# Reading the interface between a minibinder and a Bacillota transposase

The target is a Bacillota protein annotated as "transposase and inactivated derivatives", and the sequence used here may be a single domain of it. The binding site consists mostly of strands, with neighboring loops and a little helix.

Target sequence: MLNELGIDRVYLALGATDLRKSIDGLAVLVKEGFELDPFSSCLFVFCNRKRDKLKILHWDHNGFWLHYRRLEKGKCKRKIIPT

Starting binder, 67 residues: MTILEVTFTEETIRKIKALAEEYRKEGYTIKAEDGSNSELINYFAYFALALQNPKYRALFPYRILDR

In silico complex, binder last:
């Protein structure tokens, strides 16, 4: 289902964000830095300088969720082995 | 700060899934560090990383919010 989370849009910050920020710190960044509403039905995506870690902030009507994802690449093979 | 706004359609989601498959073929995987495993969130992670490259941005209808 495309909209299982009730998400209308994704906002991606180009460039590096300090991923040590808390949920509150990232929400302030959305409101003050992006000039967007952190309580909207959107995903706000932040990426570290190395481009291998992401935090994704969203509001689900009851609270903020902060999703943390890491990109990995296996150098000794050209086939992805799911883990 | 430059911010990309992407609005979702079924076509956009199909393109995101195809992009994720290309990343997987290149040997990339996405790990959930928070113990959750949402396929939708993982697709957005691949997408967000790809959009750092202007070549892939051209494949999607997006708006730039320059701050």
């Amino acid at each position: 289902m495309l909209n299982e989370l009730g998400i209308d849009r994704v906002y991606l910050a180009l460039g590096a964000t300090d991923l040590r920020k808390s949920i509150d710190g990232l929400a302030v960044l959305v409101k003050e830095g992006f000039e967007l509403d952190p309580f909207s039905s959107c995903l706000f995506v932040f990426c570290n300088r190395k481009r291998d870690k992401l935090k994704i902030l969203h509001w689900d009507h009851n609270g903020f969720w902060l999703h943390y994802r890491r990109l990995e690449k296996g150098k000794c093979k050209r086939k992805i082995i799911p883990t | 700060m430059t911010i990309l706004e992407v609005t979702f359609t079924e076509e956009t989601i199909r393109k995101i899934k195809a992009l994720a498959e290309e990343y997987r073929k290149e040997g990339y995987t996405i790990k959930a560090e928070d113990g959750s495993n949402s396929e939708l969130i993982n697709y957005f992670a691949y997408f967000a990383l790809a959009l750092q490259n202007p070549k892939y941005r051209a494949l999607f209808p997006y708006r730039i919010l320059d701050r």

The binder's first strand pairs with the target backbone from Val10 to Leu14, while its second strand and flanking loops follow target Tyr68 to Gly74. Its second helix lies against target side chains including Val10, Leu43 and Leu54.

Every structure and outcome here reflects how a prediction model sees the interface, and none comes from an experiment. Each candidate is made from, and compared with, the best design so far, called the incumbent.

## Q52H

Q52H, in the binder's second helix, is predicted to impair binding severely. Gln52 rests against target Leu14 and Arg51, whereas histidine touches Leu12 instead. Contacts also disappear around the binder's second strand, including the backbone hydrogen bond from Gly27 to target Gly74, so the disturbance appears to spread. The starting design remains the incumbent.

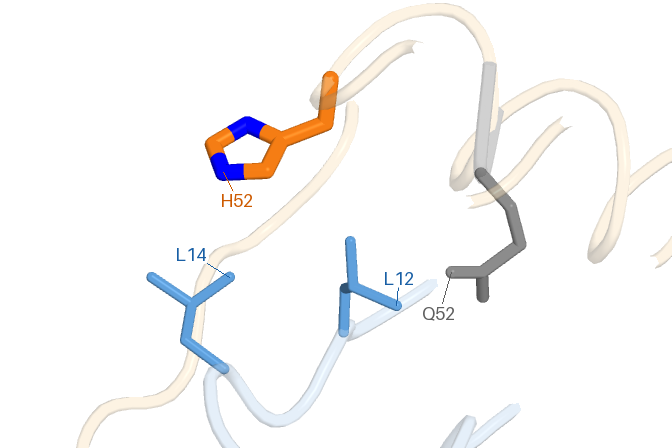
Q52H near target Leu12 and Leu14, with the old binder laid onto the new pose, the old side chain gray, the new one orange and target residues blue. Dashes in these pictures mark polar contacts in a single prediction; the text follows the consensus of the predictions, so the two can differ.

## T7P/L49F

With T7P in the first strand and L49F in the second helix, the modelled interface improves. Pro7 only grazes target Asp8 and Arg9, where threonine lay against Arg9. Phe49 keeps leucine's contacts with target Arg51, Leu54 and Leu71, and its larger ring also reaches Asp52, Lys53 and Arg70. This comparison alone cannot divide the credit, and both substitutions are carried forward.

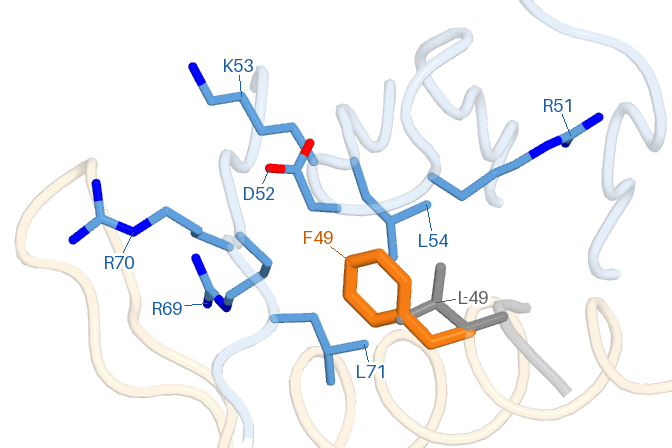
L49F among target Arg51 to Leu54 and Arg69 to Leu71.

## F49L

Reversing one of those substitutions with F49L leaves predicted binding about the same. Of the ring's contacts, leucine retains only target Leu71, so the extra reach seems to count for little. By inference, Pro7 supplies much of the previous gain, although its sparse contacts do not explain how. The incumbent keeps Phe49.

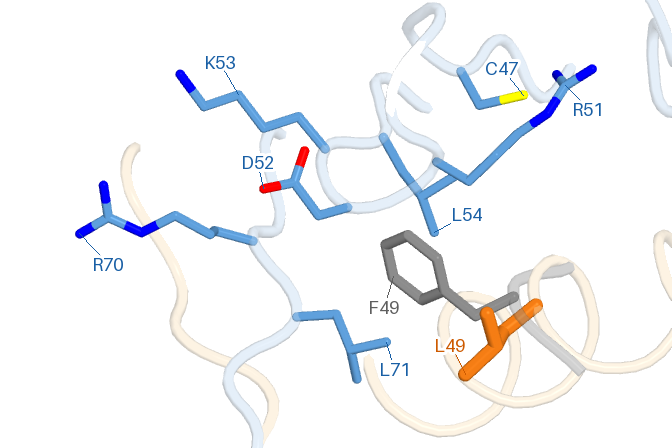
F49L with target Cys47, Arg51 to Leu54, Arg70 and Leu71.

## L65I

The predicted effect of L65I, in the third strand, is positive. Isoleucine branches close to the backbone and generally suits strands, which may help here, since it actually touches target Tyr11 less than leucine does. Other contacts shift in both directions, with binder Phe47 gaining target Val10 and binder Val6 losing it. Ile65 joins the incumbent.

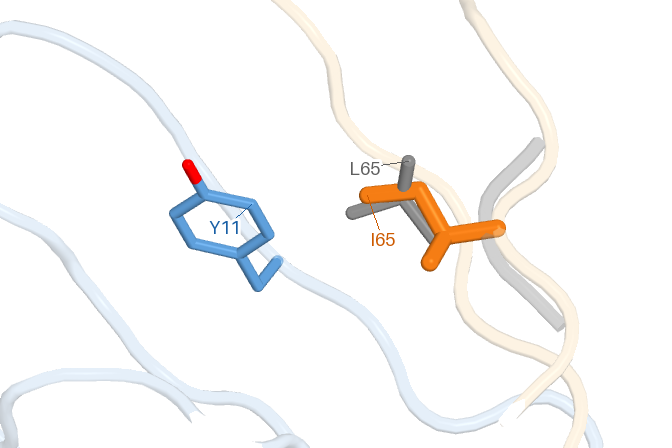
L65I beside target Tyr11.

## P7I/D34L

Combining P7I with the loop substitution D34L makes the modelled interface deteriorate. Ile7 regains contact with target Arg9. Leu34 lies against target Leu66 and Tyr68 and forms backbone hydrogen bonds, but it cannot replace aspartate's salt bridge to Arg69. Binder Ser36 also loses its hydrogen bond to that arginine. Either these polar losses or the removal of proline could be responsible, and neither substitution is kept.

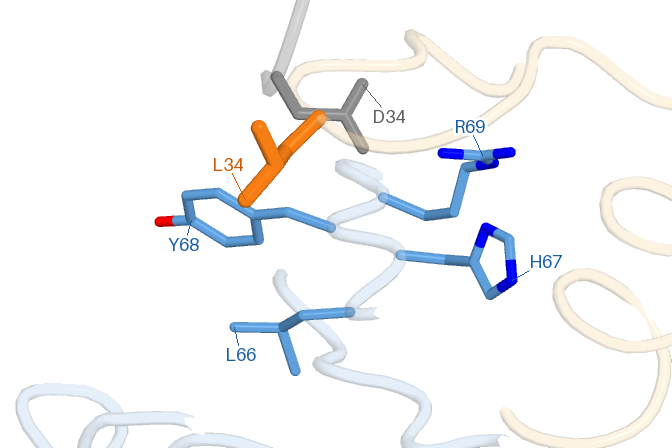
D34L alongside target Leu66, His67, Tyr68 and Arg69.

## L51I

L51I, in the second helix, has a negative predicted effect and is set aside. Both side chains touch target Leu12, but binder Leu4 now loses that residue, and binder Tyr23 loses target Leu71. Isoleucine's branching is less comfortable in a helix and may unsettle the surrounding packing.

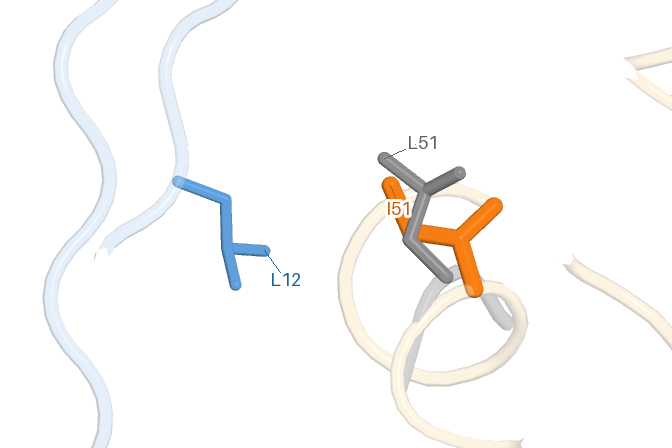
L51I next to target Leu12.

## A45W

A45W, also in the second helix, is predicted to impair binding. Alanine touches target Arg69, and tryptophan adds Leu54, Ile56, His67 and Tyr68. However, binder Glu33 and Asp34 both lose their hydrogen bonds to the backbone of target Tyr68. The bulky ring plausibly wedges this loop away from the target, costing more than the added packing returns. Ala45 stays.

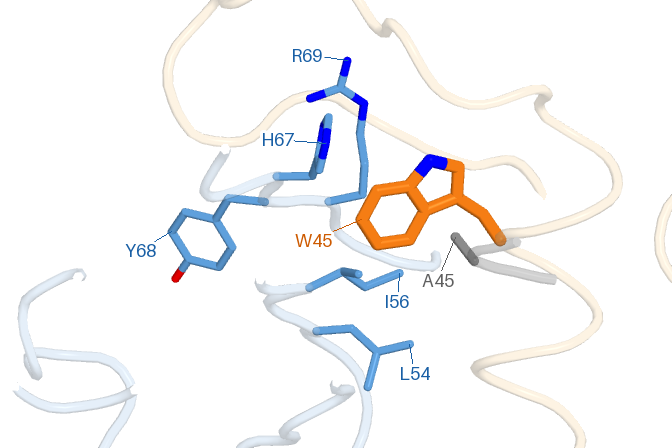
A45W among target Leu54, Ile56, His67, Tyr68 and Arg69.

## F49Y/R67I

For F49Y together with R67I, at the binder's C-terminus, the predicted effect is negative. Tyr49 forms hydrogen bonds to the backbone of target Asp52, Lys53 and Leu71. Ile67 still touches target Phe34 but gives up arginine's hydrogen bond to that residue's backbone and its salt bridge to Glu35. Those losses may outweigh the new bonds, although burying a hydroxyl has its own cost. The pair is dropped.

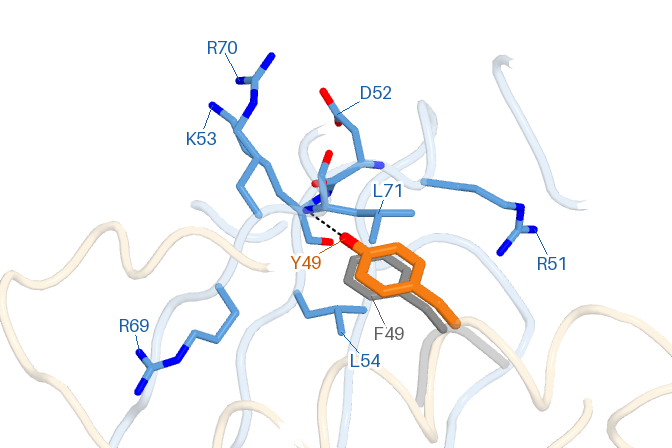
F49Y with target Arg51 to Leu54 and Arg69 to Leu71.

## T29L/F49D

The modelled interface deteriorates with T29L/F49D, so the incumbent stands. In the second strand, Leu29 preserves threonine's backbone hydrogen bond with target Glu72. Asp49 retains only target Leu71. Leucine at position 49 loses similar contacts harmlessly, so placing a charge near hydrophobic side chains is a likelier problem than reduced contact. A contribution from Leu29 cannot be excluded.

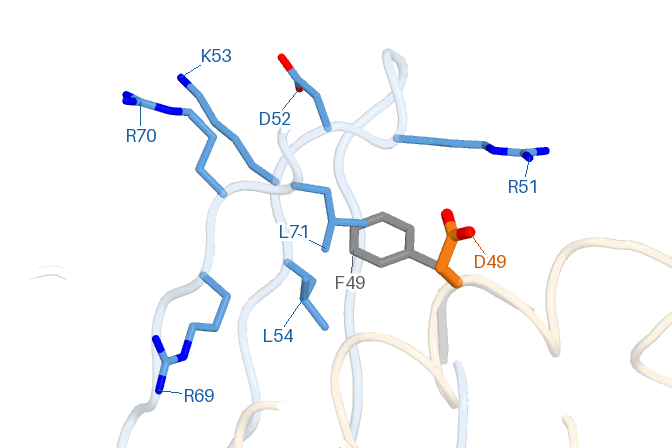
F49D near target Arg51 to Leu54 and Arg69 to Leu71.

## Y28F

Y28F, in the second strand, is predicted to be about neutral. Either ring lies against target Leu71 and Lys73, suggesting that the hydroxyl adds little at this position. The incumbent retains Tyr28.

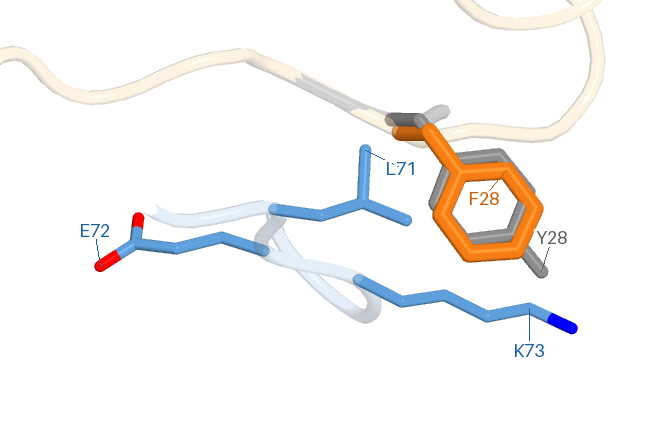
Y28F beside target Leu71, Glu72 and Lys73.

## I3L/K31W

Changing the first and second strands together with I3L/K31W is predicted to impair binding. Leu3 keeps target Phe34 but trades Tyr11 for Ala13. Trp31 preserves lysine's contacts with target Arg70 and Glu72, adds a hydrogen bond to Glu72 and reaches Ile80. The lost Tyr11 contact may matter, as may removing a positive charge near Glu72, but the two are not separated. Neither substitution is adopted.

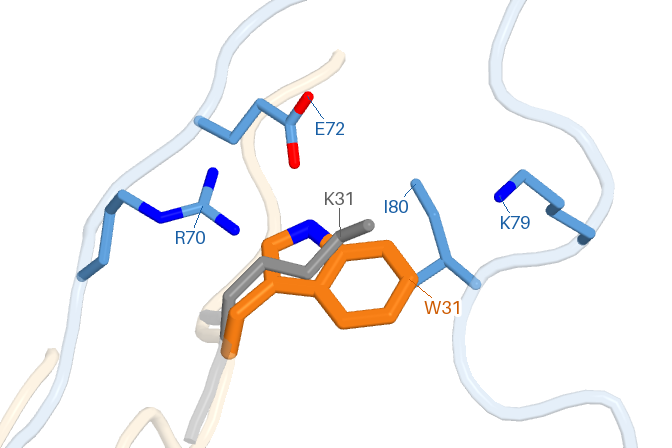
K31W with target Arg70, Glu72, Lys79 and Ile80.

## M1S/F8I

With M1S at the N-terminus and F8I in the loop after the first strand, the modelled interface improves. Methionine touches target Leu29, Gly33 and Phe34, while serine merely brushes Phe34. Ile8 loses target Asn3, keeps Ile7 and the backbone bond with Asp8, and now also nestles against Asp8, Arg9 and Val10. A closer fit at the strand's end is a plausible reason, though neither substitution is tested alone. Both enter the incumbent.

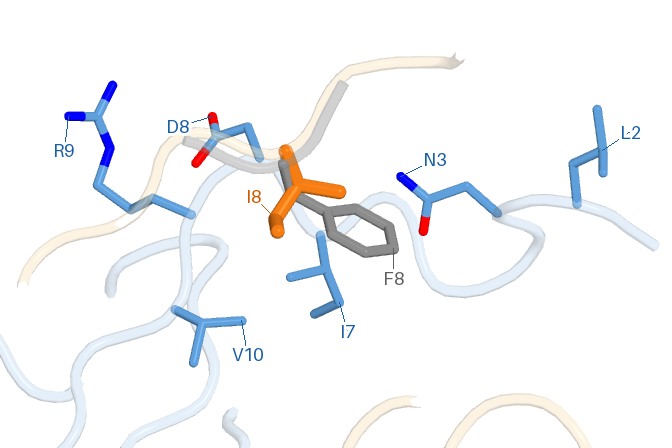
F8I among target Leu2, Asn3 and Ile7 to Val10.

## T29E/A32I

The predicted effect of T29E/A32I, both in the second strand, is strongly negative. The binder shifts on the target. Glu29 loses the backbone bond with target Glu72 and only skims Lys75, while Ile32 has no stable partner where alanine met Arg69. Charge repulsion near Glu72 or crowding at position 32 could each disrupt the strand pairing. The incumbent is unchanged.

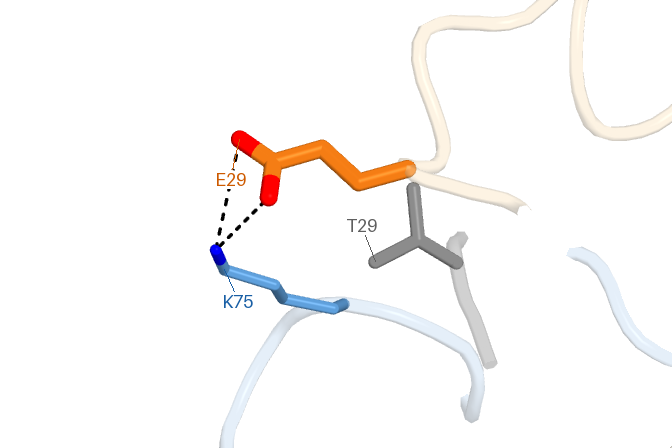
T29E near target Lys75, with the old binder laid onto the new pose.

## E33V/A45M

Under E33V/A45M, the modelled interface deteriorates sharply. Val33 keeps the backbone bond with target Tyr68 but loses glutamate's salt bridge to Arg70. Met45 extends to target Ile56 and His67, while binder Asp34 loses its hydrogen bond to Tyr68 and its salt bridge to Arg69. As with tryptophan, bulk at position 45 may disturb the loop, here alongside a lost charge. Both substitutions are discarded.

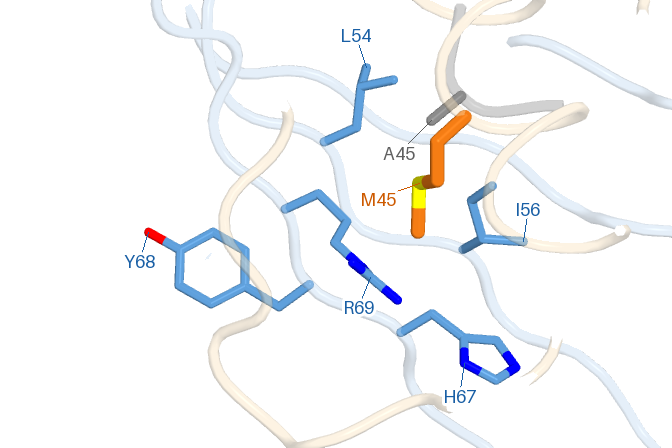
A45M with target Leu54, Ile56 and His67 to Arg69.

## A45R

A45R on its own is predicted to impair binding greatly. Like alanine, the new side chain touches target Arg69, but it brings a like charge close to it. Binder Glu33 loses both its backbone bond with target Tyr68 and its salt bridge to Arg70. Every larger residue tried at position 45 comes with broken bonds in this loop, which suggests that space is tight. Alanine is retained.

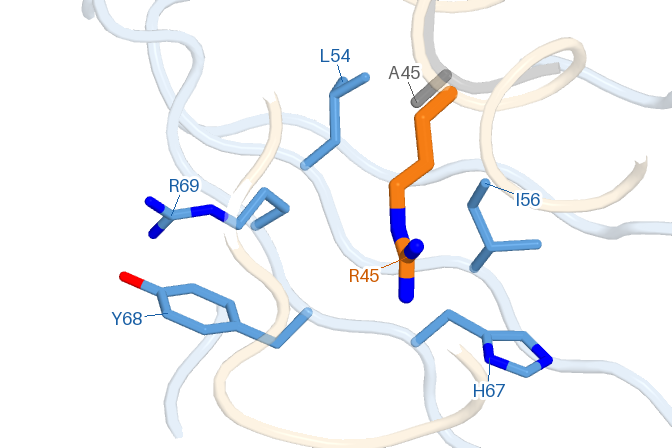
A45R near target Leu54, Ile56 and His67 to Arg69.

## I41A

I41A, in the second helix, makes little difference to predicted binding. Alanine keeps target His67 but no longer reaches Leu5 or Arg69, so those isoleucine contacts appear dispensable in this setting. With no gain, the incumbent keeps Ile41.

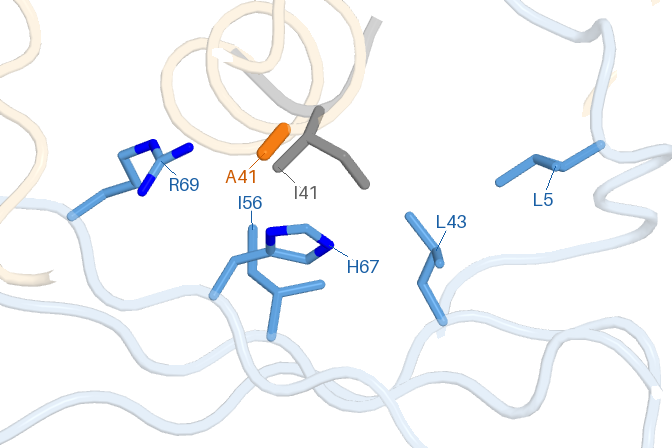
I41A among target Leu5, Leu43, Ile56, His67 and Arg69.

## A32D

A32D has a negative predicted effect and is not kept. Aspartate maintains alanine's contact with target Arg69 and adds a salt bridge, so the local contacts do not explain the result. Aspartate's poor fit to strands, or repulsion from binder Glu33 and Asp34, may contribute. Farther away, binder Phe44 loses target Ile7, and binder Ile65 loses target Tyr11.

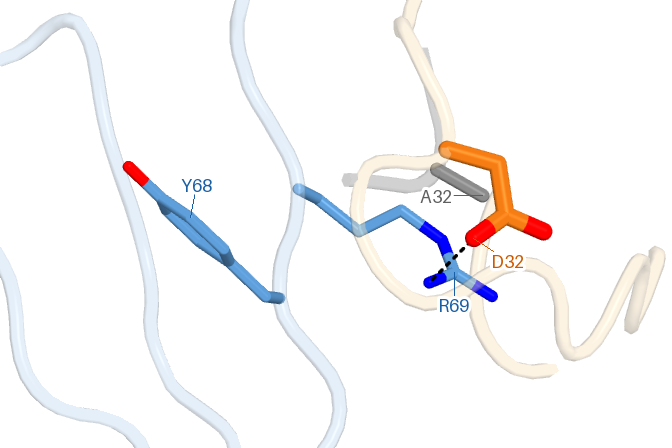
A32D beside target Tyr68 and Arg69.

## Y28I/A32S

With Y28I/A32S, the modelled interface is about as good as before. Ile28 holds target Leu71 but lets go of Lys73. Ser32 still touches target Arg69 and adds a hydrogen bond to it. Unless opposing effects cancel, position 28 can do without a ring, and position 32 accepts a small, uncharged polar residue. The incumbent stays.

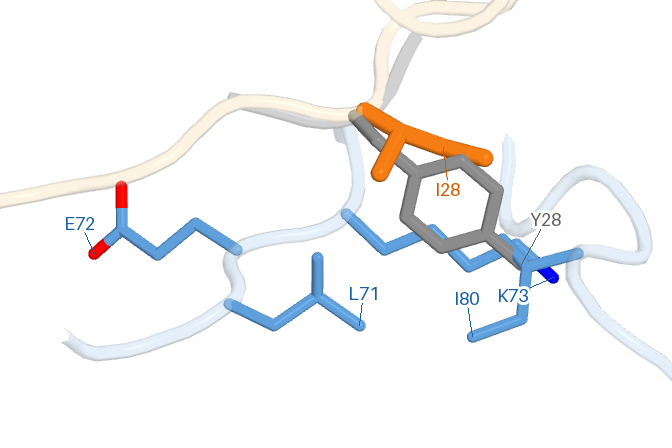
Y28I with target Leu71, Glu72, Lys73 and Ile80.

## E33W

The loop substitution E33W is predicted to impair binding severely. Glutamate pairs with the backbone of target Tyr68 and forms a salt bridge to Arg70, whereas tryptophan finds no lasting contact. The binder shifts, and its Thr29 and Ile30 lose target contacts as well. This suggests that Glu33 helps hold the second strand in place, and the incumbent keeps it.

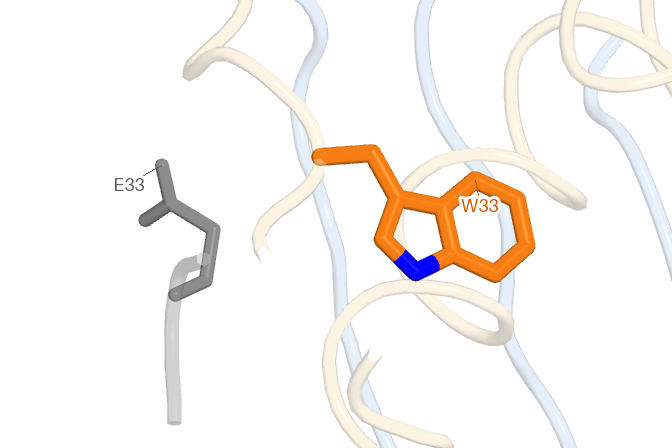
E33W with the old binder laid onto the new pose and no target residue close enough to draw.

## The resulting design: M1S/T7P/F8I/L49F/L65I

The best design overall is the incumbent established by M1S/F8I, which also carries T7P, L49F and L65I. Its modelled interface improves greatly on that of the start and is predicted with confidence.

Final binder: STILEVPITEETIRKIKALAEEYRKEGYTIKAEDGSNSELINYFAYFAFALQNPKYRALFPYRIIDR

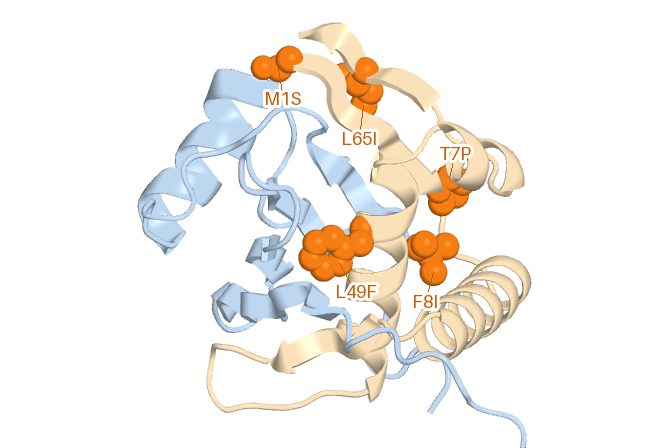
The whole final complex, with the target pale blue, the binder pale orange and side chains that differ from the start shown as orange spheres.

## What this target wants from a binder

The predictions favor backbone pairing along two stretches of the target. Binder Thr2, Leu4, Val6 and Ile8 pair with target Leu14, Leu12, Val10 and Asp8, respectively. On this side, the favored combination has proline at binder position 7, isoleucine at 8 together with serine at 1, and isoleucine at 65. Binder Glu5 and Arg67 supply complementary charges for target Arg9 and Glu35, though neither is tested alone.

Along the other stretch, binder Gly27, Thr29, Lys31 and Glu33 pair with target Gly74, Glu72, Arg70 and Tyr68. Here the predictions favor acidic side chains at binder positions 33 and 34, facing target Arg70 and Arg69, with a small uncharged residue at 32 and a hydrophobic one at 28. In the binder's second helix they favor alanine at 45, leucine or phenylalanine at 49, leucine at 51 and glutamine at 52, while position 41 tolerates trimming.

The predictions argue against bulk at binder position 45, tryptophan at 33, aspartate at 32, isoleucine at 51 and histidine at 52. Above all, they favor keeping the backbone hydrogen bonds and salt bridges along target Tyr68 to Gly74, since every candidate seen to break one fares worse, whatever contacts it adds.